# Interface substitutions in a minibinder against a putative Bacillaceae transcriptional regulator

The target is a putative transcriptional regulator from Bacillaceae, and the sequence used may be a single domain of it. Its binding site is mostly helical, includes a short loop, and mixes charged and hydrophobic surfaces.

Target sequence: MFTISEVARETGFTAHTLRYYEKIGLLSSPIRHGGKRLYTAGDIRLLQFMKVLKNTGMSLEEIQEFLLDGCLLESEDSEQERTLKVQKRMNILQKHLLTLEQQRKEIEMVIQLTEEKLETYQEMLDGGRKNER

Starting minibinder, 79 residues: SGEEEARQQLIRELGEAIRALEREIRELERQLAQDAEDIDGGDGDVDAMMREEERSDKLRHAQASLQRSRAALFLAQLP

The predicted pose of the binder on its target:
Amino acid sequence: MFTISEVARETGFTAHTLRYYEKIGLLSSPIRHGGKRLYTAGDIRLLQFMKVLKNTGMSLEEIQEFLLDGCLLESEDSEQERTLKVQKRMNILQKHLLTLEQQRKEIEMVIQLTEEKLETYQEMLDGGRKNER
Amino acid sequence: SGEEEARQQLIRELGEAIRALEREIRELERQLAQDAEDIDGGDGDVDAMMREEERSDKLRHAQASLQRSRAALFLAQLP
């Protein structure tokens, strides 16, 4: 079990943000002991995963779709209701994939330019050796 | 040459992307400053807190894209 201060340290979220996430139901209600909030190792892993998703471009609202409406197989959902849930999740993932592809393209451009400059400079070194002959 | 013309075109495109990102970042920073003034220190409206979180995420992503675009521009301009 972990205090809110320990969770904040391990996840990089502020205590204010963690209380906000609890208020909106994104985190399970923590066990309270002596008025203190206590969190599980599972809560820390969830928050670390959320941090990765947010850092790569998924909004808090989009993350909530997966966490708060998580069971696609609710026995009381109609086939139409399940279809709408799946379609919404697919739209979120498709948008996220486009965001990741843009990030990948930006990184690949820097890699390619770096490789081209290395080749240019290697040719300068090789040209220097030919002149020494 | 074709290679120099392509390089100059890339430099122009990167410059345009950088200026667009700089505009977006300035606007996000202005909005976040307004958000901070609208939230009274801890009992703010849930919707206002969600907007602040979303804008902070967008700012982080725009800053990362700006850094990568600036790196690409630097490399493209090296002799």
């Amino acid at each position: 079990m972990f205090t809110i201060s320990e969770v904040a340290r391990e996840t990089g979220f502020t205590a204010h943000t963690l209380r906000y996430y609890e208020k909106i139901g994104l985190l399970s209600s923590p066990i309270r002991h002596g008025g203190k909030r206590l969190y599980t190792a599972g809560d820390i892993r969830l928050l670390q995963f959320m941090k990765v998703l947010k850092n790569t471009g998924m909004s808090l609202e989009e993350i909530q779709e997966f966490l708060l409406d998580g069971c696609l197989l609710e026995s009381e959902d109609s086939e139409q209701e399940r279809t709408l849930k799946v379609q919404k999740r697919m739209n979120i993932l498709q948008k996220h994939l486009l965001t990741l592809e843009q990030q990948r393209k930006e990184i690949e451009m820097v890699i390619q330019l770096t490789e081209e400059k290395l080749e240019t400079y290697q040719e300068m070194l090789d040209g220097g050796r030919k002149n020494e002959r | 040459s074709g290679e120099e013309e392509a390089r100059q075109q890339l430099i122009r495109e990167l410059g345009e992307a950088i200026r667009a990102l700089e505009r977006e970042i300035r606007e996000l920073e202005r909005q976040l400053a307004q958000d901070a003034e609208d939230i009274d220190g801890g009992d703010g409206d849930v919707d206002a807190m969600m907007r602040e979180e979303e804008r902070s995420d967008k700012l982080r992503h725009a800053q990362a894209s700006l850094q990568r675009s600036r790196a690409a521009l630097f490399l493209a301009q090296l002799p």

The binder engages mainly through its second helix. Toward one end, binder Glu53 and Asp57 form salt bridges with target Lys54. In the middle, binder His61 meets the start of the target loop, while binder Ser65 and Arg68 bond with target Glu106. Toward the other end, binder Ala71, Ala72 and Leu75 cover a largely hydrophobic patch formed by target Met109, Val110, Leu113 and Thr114.

All structures and binding changes come from a model's predictions, not from measurement. Each mutant is compared with the baseline, the best design up to that point.

## V46I and L78V

V46I with L78V gives no predicted change in binding. On helix 2, binder Ile46 only grazes target Tyr20 and Ile24, much as valine does. In the binder's C-terminal tail, Val78 loses leucine's packing against target Lys117 but keeps the backbone hydrogen bond to it, suggesting that this packing is dispensable. The baseline is unchanged.

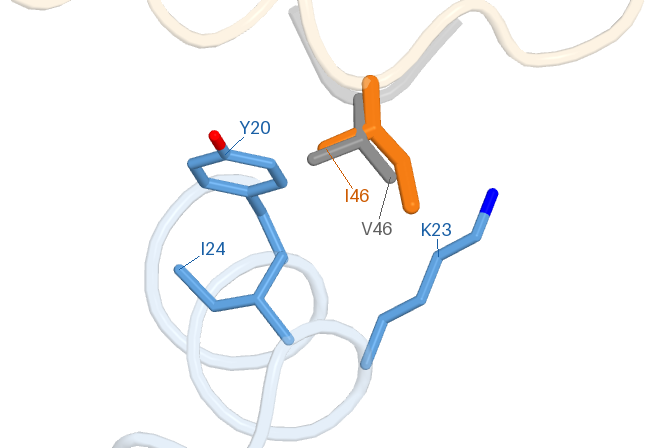
Binder V46I, with the old side chain in gray, the new one in orange, and target Tyr20, Lys23 and Ile24 in blue. Throughout, dashed lines are the polar contacts of just the one model drawn; the text counts only contacts that most of the models share.

## L10M and M50E

With L10M and M50E in place, the binder is expected to bind about as well as before. Binder residue 10, on helix 1, shifts from target Met109 to Leu113, trading one hydrophobic contact for another. Binder residue 50, on helix 2, stays at the fringe of target Tyr20. Neither substitution is kept.

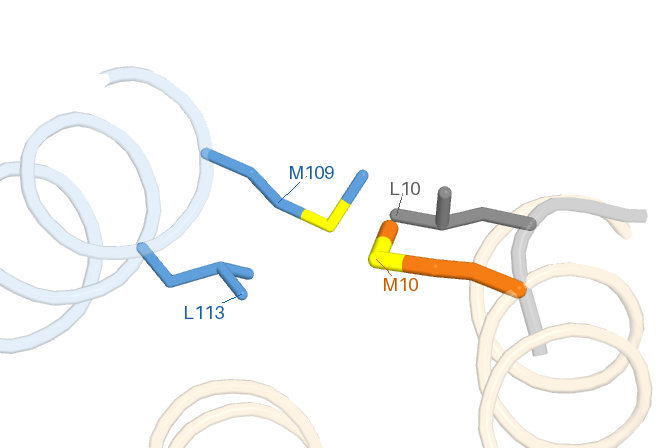
Binder L10M with target Met109 and Leu113.

## E53R and L75Y

E53R and L75Y produce far weaker predicted binding. In the baseline, binder Glu53 pairs with target Lys54, hydrogen-bonds to Tyr21 and rests against Leu60, while binder Leu75 lies on target Leu113 and Thr114. The mutant cannot be placed reliably, so its contacts are unknown. Arginine may repel the lysine and tyrosine may crowd the hydrophobic patch, but their effects cannot be separated. Both are discarded.

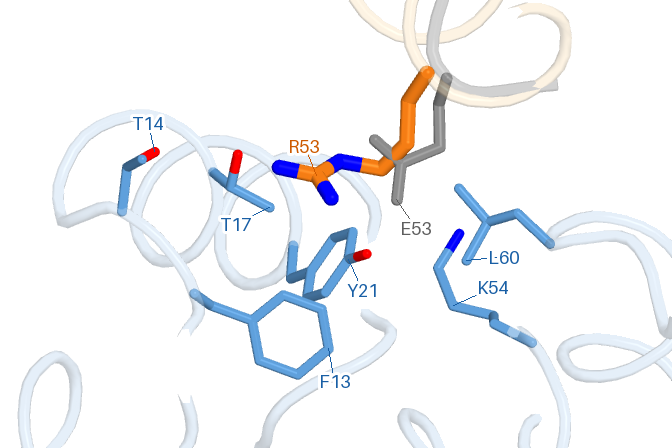
Binder E53R, overlaid on the baseline pose, with target Tyr21, Lys54 and Leu60.

## A72R and L78A

A72R with L78A makes a far worse binder in the prediction. The baseline sets binder Ala72 against target Met109 and binder Leu78 against target Lys117, whereas the mutant's placement is uncertain. A long, charged arginine plausibly fits poorly where a methyl group meets a hydrophobic surface, although shortening residue 78 may also contribute. The baseline stands.

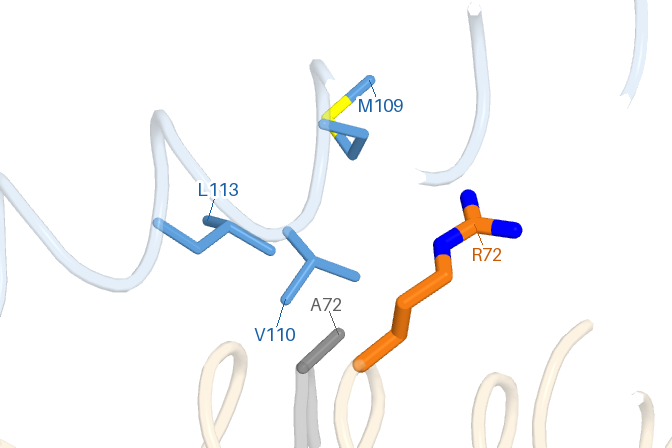
Binder A72R with target Met109, Val110 and Leu113.

## V46L and H61Y

Carrying V46L and H61Y, the binder is predicted to bind about the same. Binder Leu46 makes fuller contact with target Tyr20 and Lys23 than valine does. Binder Tyr61 gives up histidine's hydrogen bonds to the backbone of target Lys54, Asn55 and Gly57. It instead lies against target Thr56, Thr99 and Gln103 and bonds to the Thr99 backbone. Gains and losses may cancel, and the mutant is not adopted.

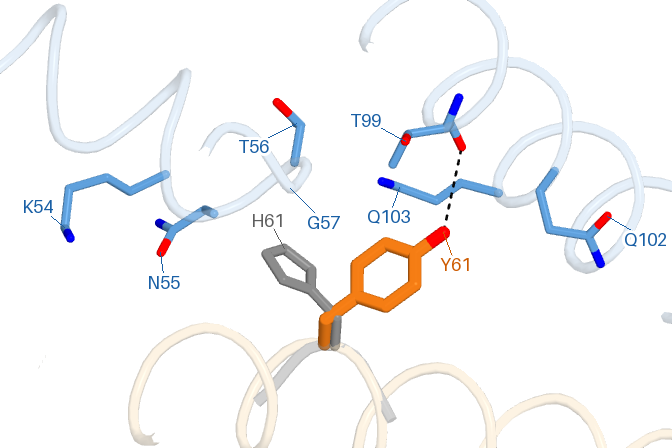
Binder H61Y with target Lys54 through Gly57, Thr99 and Gln103.

## M50R and E53D

M50R and E53D yield tighter predicted binding. Binder Asp53, one methylene shorter than glutamate, keeps the same interactions with target Tyr21, Lys54 and Leu60. Binder Arg50 only skims target Tyr20, and binder His61 loses some packing against target Asn55 and Thr56. These contacts do not explain the gain, and neither substitution can be credited alone. Both enter the baseline.

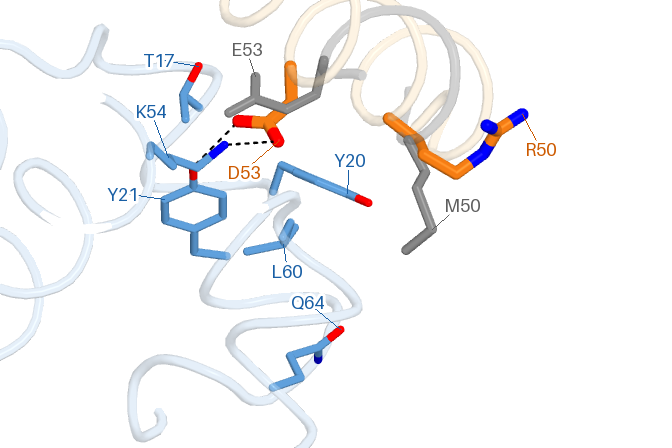
Binder E53D and M50R with target Tyr20, Tyr21, Lys54, Leu60 and Gln64.

## V46L and H61M

V46L with H61M gives a better binder, as modelled. Binder Leu46 retains valine's contact with target Tyr20 and also reaches Lys23. Binder Met61 exchanges histidine's hydrogen bonds to the target backbone for packing against Thr56, Gly57 and Gln103. Because V46L brings no gain alongside H61Y, flexible methionine may suit this surface better than a rigid ring, although the two mutants have different baselines. Both substitutions are carried forward.

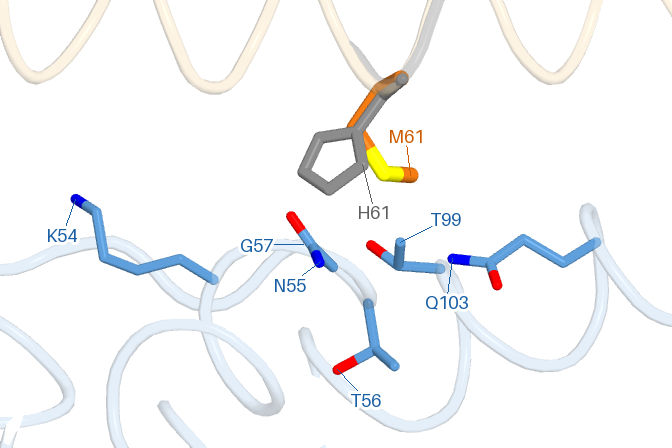
Binder H61M with target Lys54 through Gly57 and Gln103.

## D53E and M61H

With D53E and M61H restoring two starting residues, the binder is expected to bind less well. Binder Glu53 preserves the bonds to target Tyr21 and Lys54 and adds packing against Tyr21 and Leu60. Binder His61, however, loses methionine's contacts with target Thr56 and Gly57 and scarcely reaches Gln103. Position 61 is therefore the likelier source of the loss. The baseline keeps Asp53 and Met61.

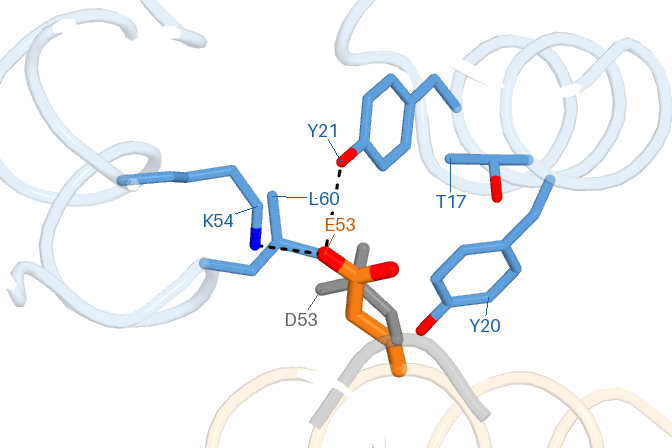
Binder D53E with target Tyr21, Lys54 and Leu60.

## I39Y and L75S

I39Y and L75S lead to much weaker computed binding. On helix 1, binder residue 39 contacts target His16 as either isoleucine or tyrosine. Binder Ser75 still meets target Leu113 but no longer Thr114, and binder Met61 loses target Gln103. A small polar serine probably covers the hydrophobic patch poorly, although a cost from the tyrosine is not excluded. Neither substitution is retained.

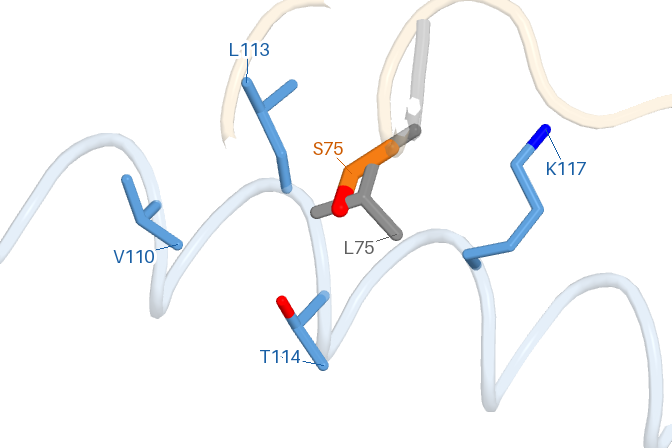
Binder L75S with target Val110, Leu113, Thr114 and Lys117.

## E52Q and D53E

E52Q with D53E leaves predicted binding essentially unchanged. On helix 2, binder Gln52 keeps glutamate's hydrogen bond to target His16, though not its packing. Binder Glu53 again bonds with target Tyr21 and Lys54. This suggests that position 52 needs no charge and that either acid serves at 53, which further implicates M61H in the earlier loss. The baseline remains as it is.

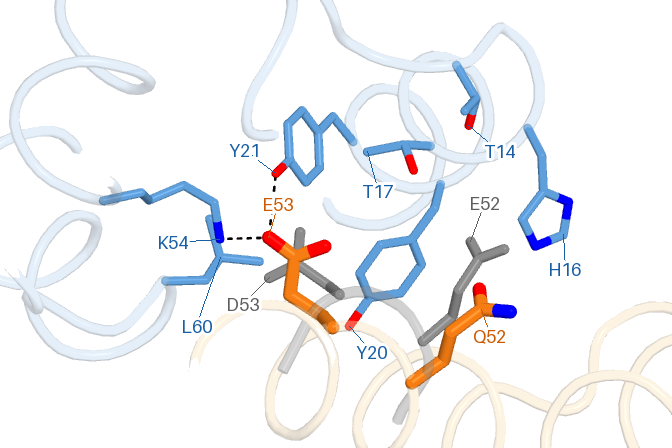
Binder D53E and E52Q with target His16, Tyr21, Lys54 and Leu60.

## R50L and R68V

With R50L and R68V, the binder is predicted to bind far worse. Binder residue 50 remains marginal to target Tyr20. On helix 2, binder Val68 still touches target Glu106 but loses arginine's salt bridge to it and its contact with Ile107. Binder Met61 and Ala72 also lose packing. Arginine 68 probably supplies both the charge and the reach to seat this part of the helix, although its removal is not tested alone. Both arginines stay in the baseline.

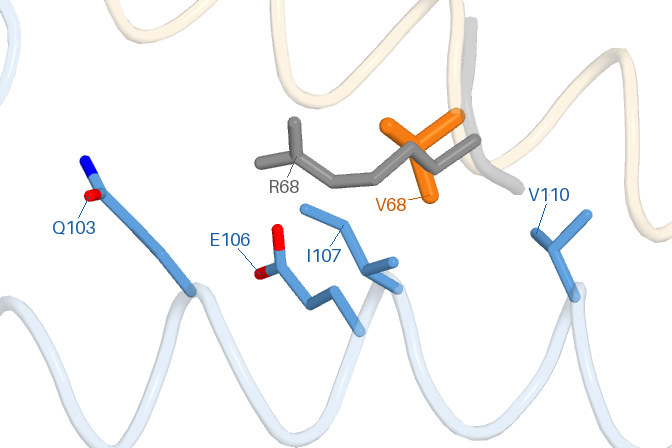
Binder R68V with target Gln103, Glu106, Ile107 and Val110.

## D43Q and D53Y

D43Q and D53Y result in weaker modelled binding. In the loop between the binder's helices, Gln43 loses aspartate's salt bridge to target Lys23. Binder Tyr53 spreads across target Thr17, Tyr20, Tyr21, Lys54 and Leu60 and still hydrogen-bonds to Tyr21, but it cannot form a salt bridge with Lys54. The broader packing apparently fails to replace the lost charge pairs, and the mutant is set aside.

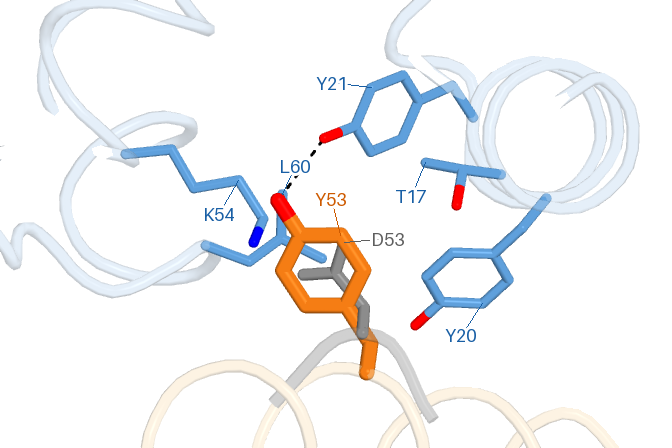
Binder D53Y with target Thr17, Tyr20, Tyr21, Lys54 and Leu60.

## E52A and D53T

E52A with D53T makes a worse binder by prediction. Binder Ala52 has no polar side chain to bond with target His16 and makes no persistent contact. Binder Thr53 only brushes target Tyr21 and Lys54, without aspartate's hydrogen bond or salt bridge. Either loss could account for the result, and neither substitution is kept.

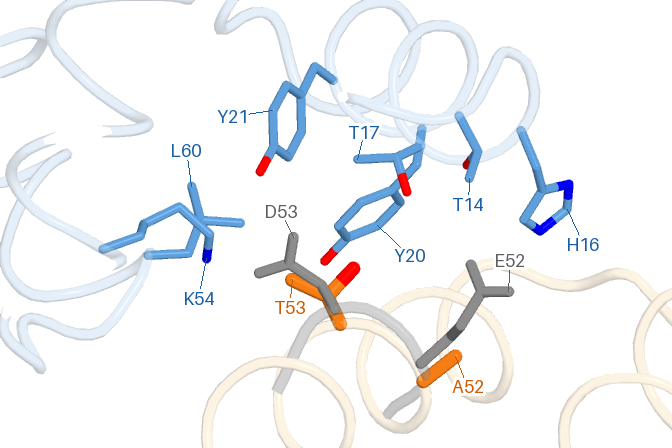
Binder D53T and E52A with target His16, Tyr20, Tyr21, Lys54 and Leu60.

## R60D and M61T

Once R60D and M61T are introduced, the binder is expected to bind more weakly. On helix 2, binder Arg60 hydrogen-bonds to target Asn55 but sits near the like-charged Lys51. Aspartate loses that hydrogen bond and forms a salt bridge with the lysine. Binder Thr61, shorter than methionine, makes no lasting target contact. The new charge pair seems insufficient to offset these losses, so the baseline is retained.

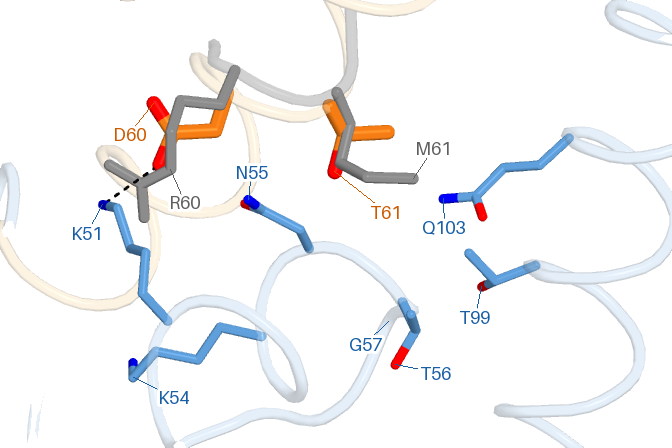
Binder M61T and R60D with target Lys51, Asn55, Thr56, Gly57 and Gln103.

## E52A and D53L

E52A and D53L produce weaker predicted binding. Binder Ala52 again loses target His16. Binder Leu53 resembles aspartate in shape but is nonpolar, and it leans on target Tyr20 instead of bonding with Tyr21 and Lys54. New hydrogen bonds from binder Arg50, Glu54 and Arg60 do not appear to compensate. The mutant is not carried forward.

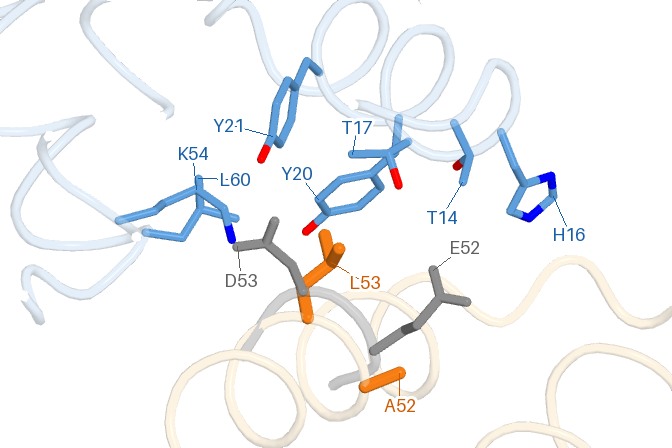
Binder D53L and E52A with target His16, Tyr20, Tyr21 and Lys54.

## M49L and R60Y

M49L with R60Y gives a better binder in the prediction. On helix 2, binder Leu49 keeps methionine's contact with target Tyr20 and adds His16. Binder Tyr60 rests against target Asn55 in place of arginine's hydrogen bond, and removes the positive charge near target Lys51. Added packing and relief of repulsion may both contribute. Both substitutions join the baseline.

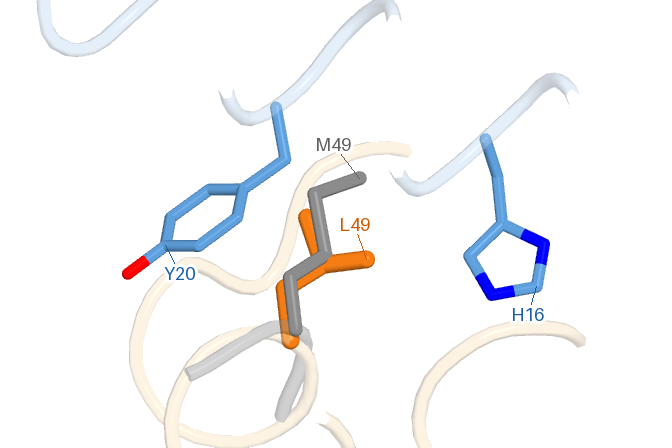
Binder M49L with target His16 and Tyr20.

## V46L, M49L, M50R, E53D, R60Y and H61M together

The best design carries these six substitutions, all on helix 2, and is predicted to bind far better than the starting minibinder.

Final sequence: SGEEEARQQLIRELGEAIRALEREIRELERQLAQDAEDIDGGDGDLDALRREDERSDKLYMAQASLQRSRAALFLAQLP

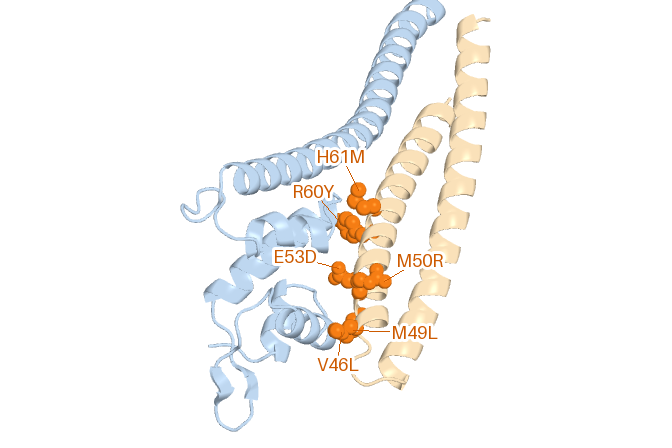
The final complex, with the target in pale blue, the binder in pale orange, and side chains that differ from the start as orange spheres.

Because substitutions are tested in pairs, preferences at single positions are inferences. The predictions favor a helix that complements the target's charges, with an acid at binder position 53 facing target Tyr21 and Lys54, and arginine at 68 facing target Glu106. A hydrogen-bonding glutamate or glutamine at 52 suits target His16. Binder Asp57 and Ser65 add polar contacts but are never varied.

Around these anchors, the predictions favor leucines at binder positions 46 and 49 beside target Tyr20, an uncharged tyrosine at 60 against target Asn55, and a flexible methionine at 61 between the target loop and Gln103. Over the hydrophobic patch, they favor keeping a small alanine at 72 and a leucine at 75. They disfavor designs that remove the acid at 53, shorten Arg68 to valine, replace Met61 with histidine or threonine, or place arginine at 72 or serine or tyrosine at 75.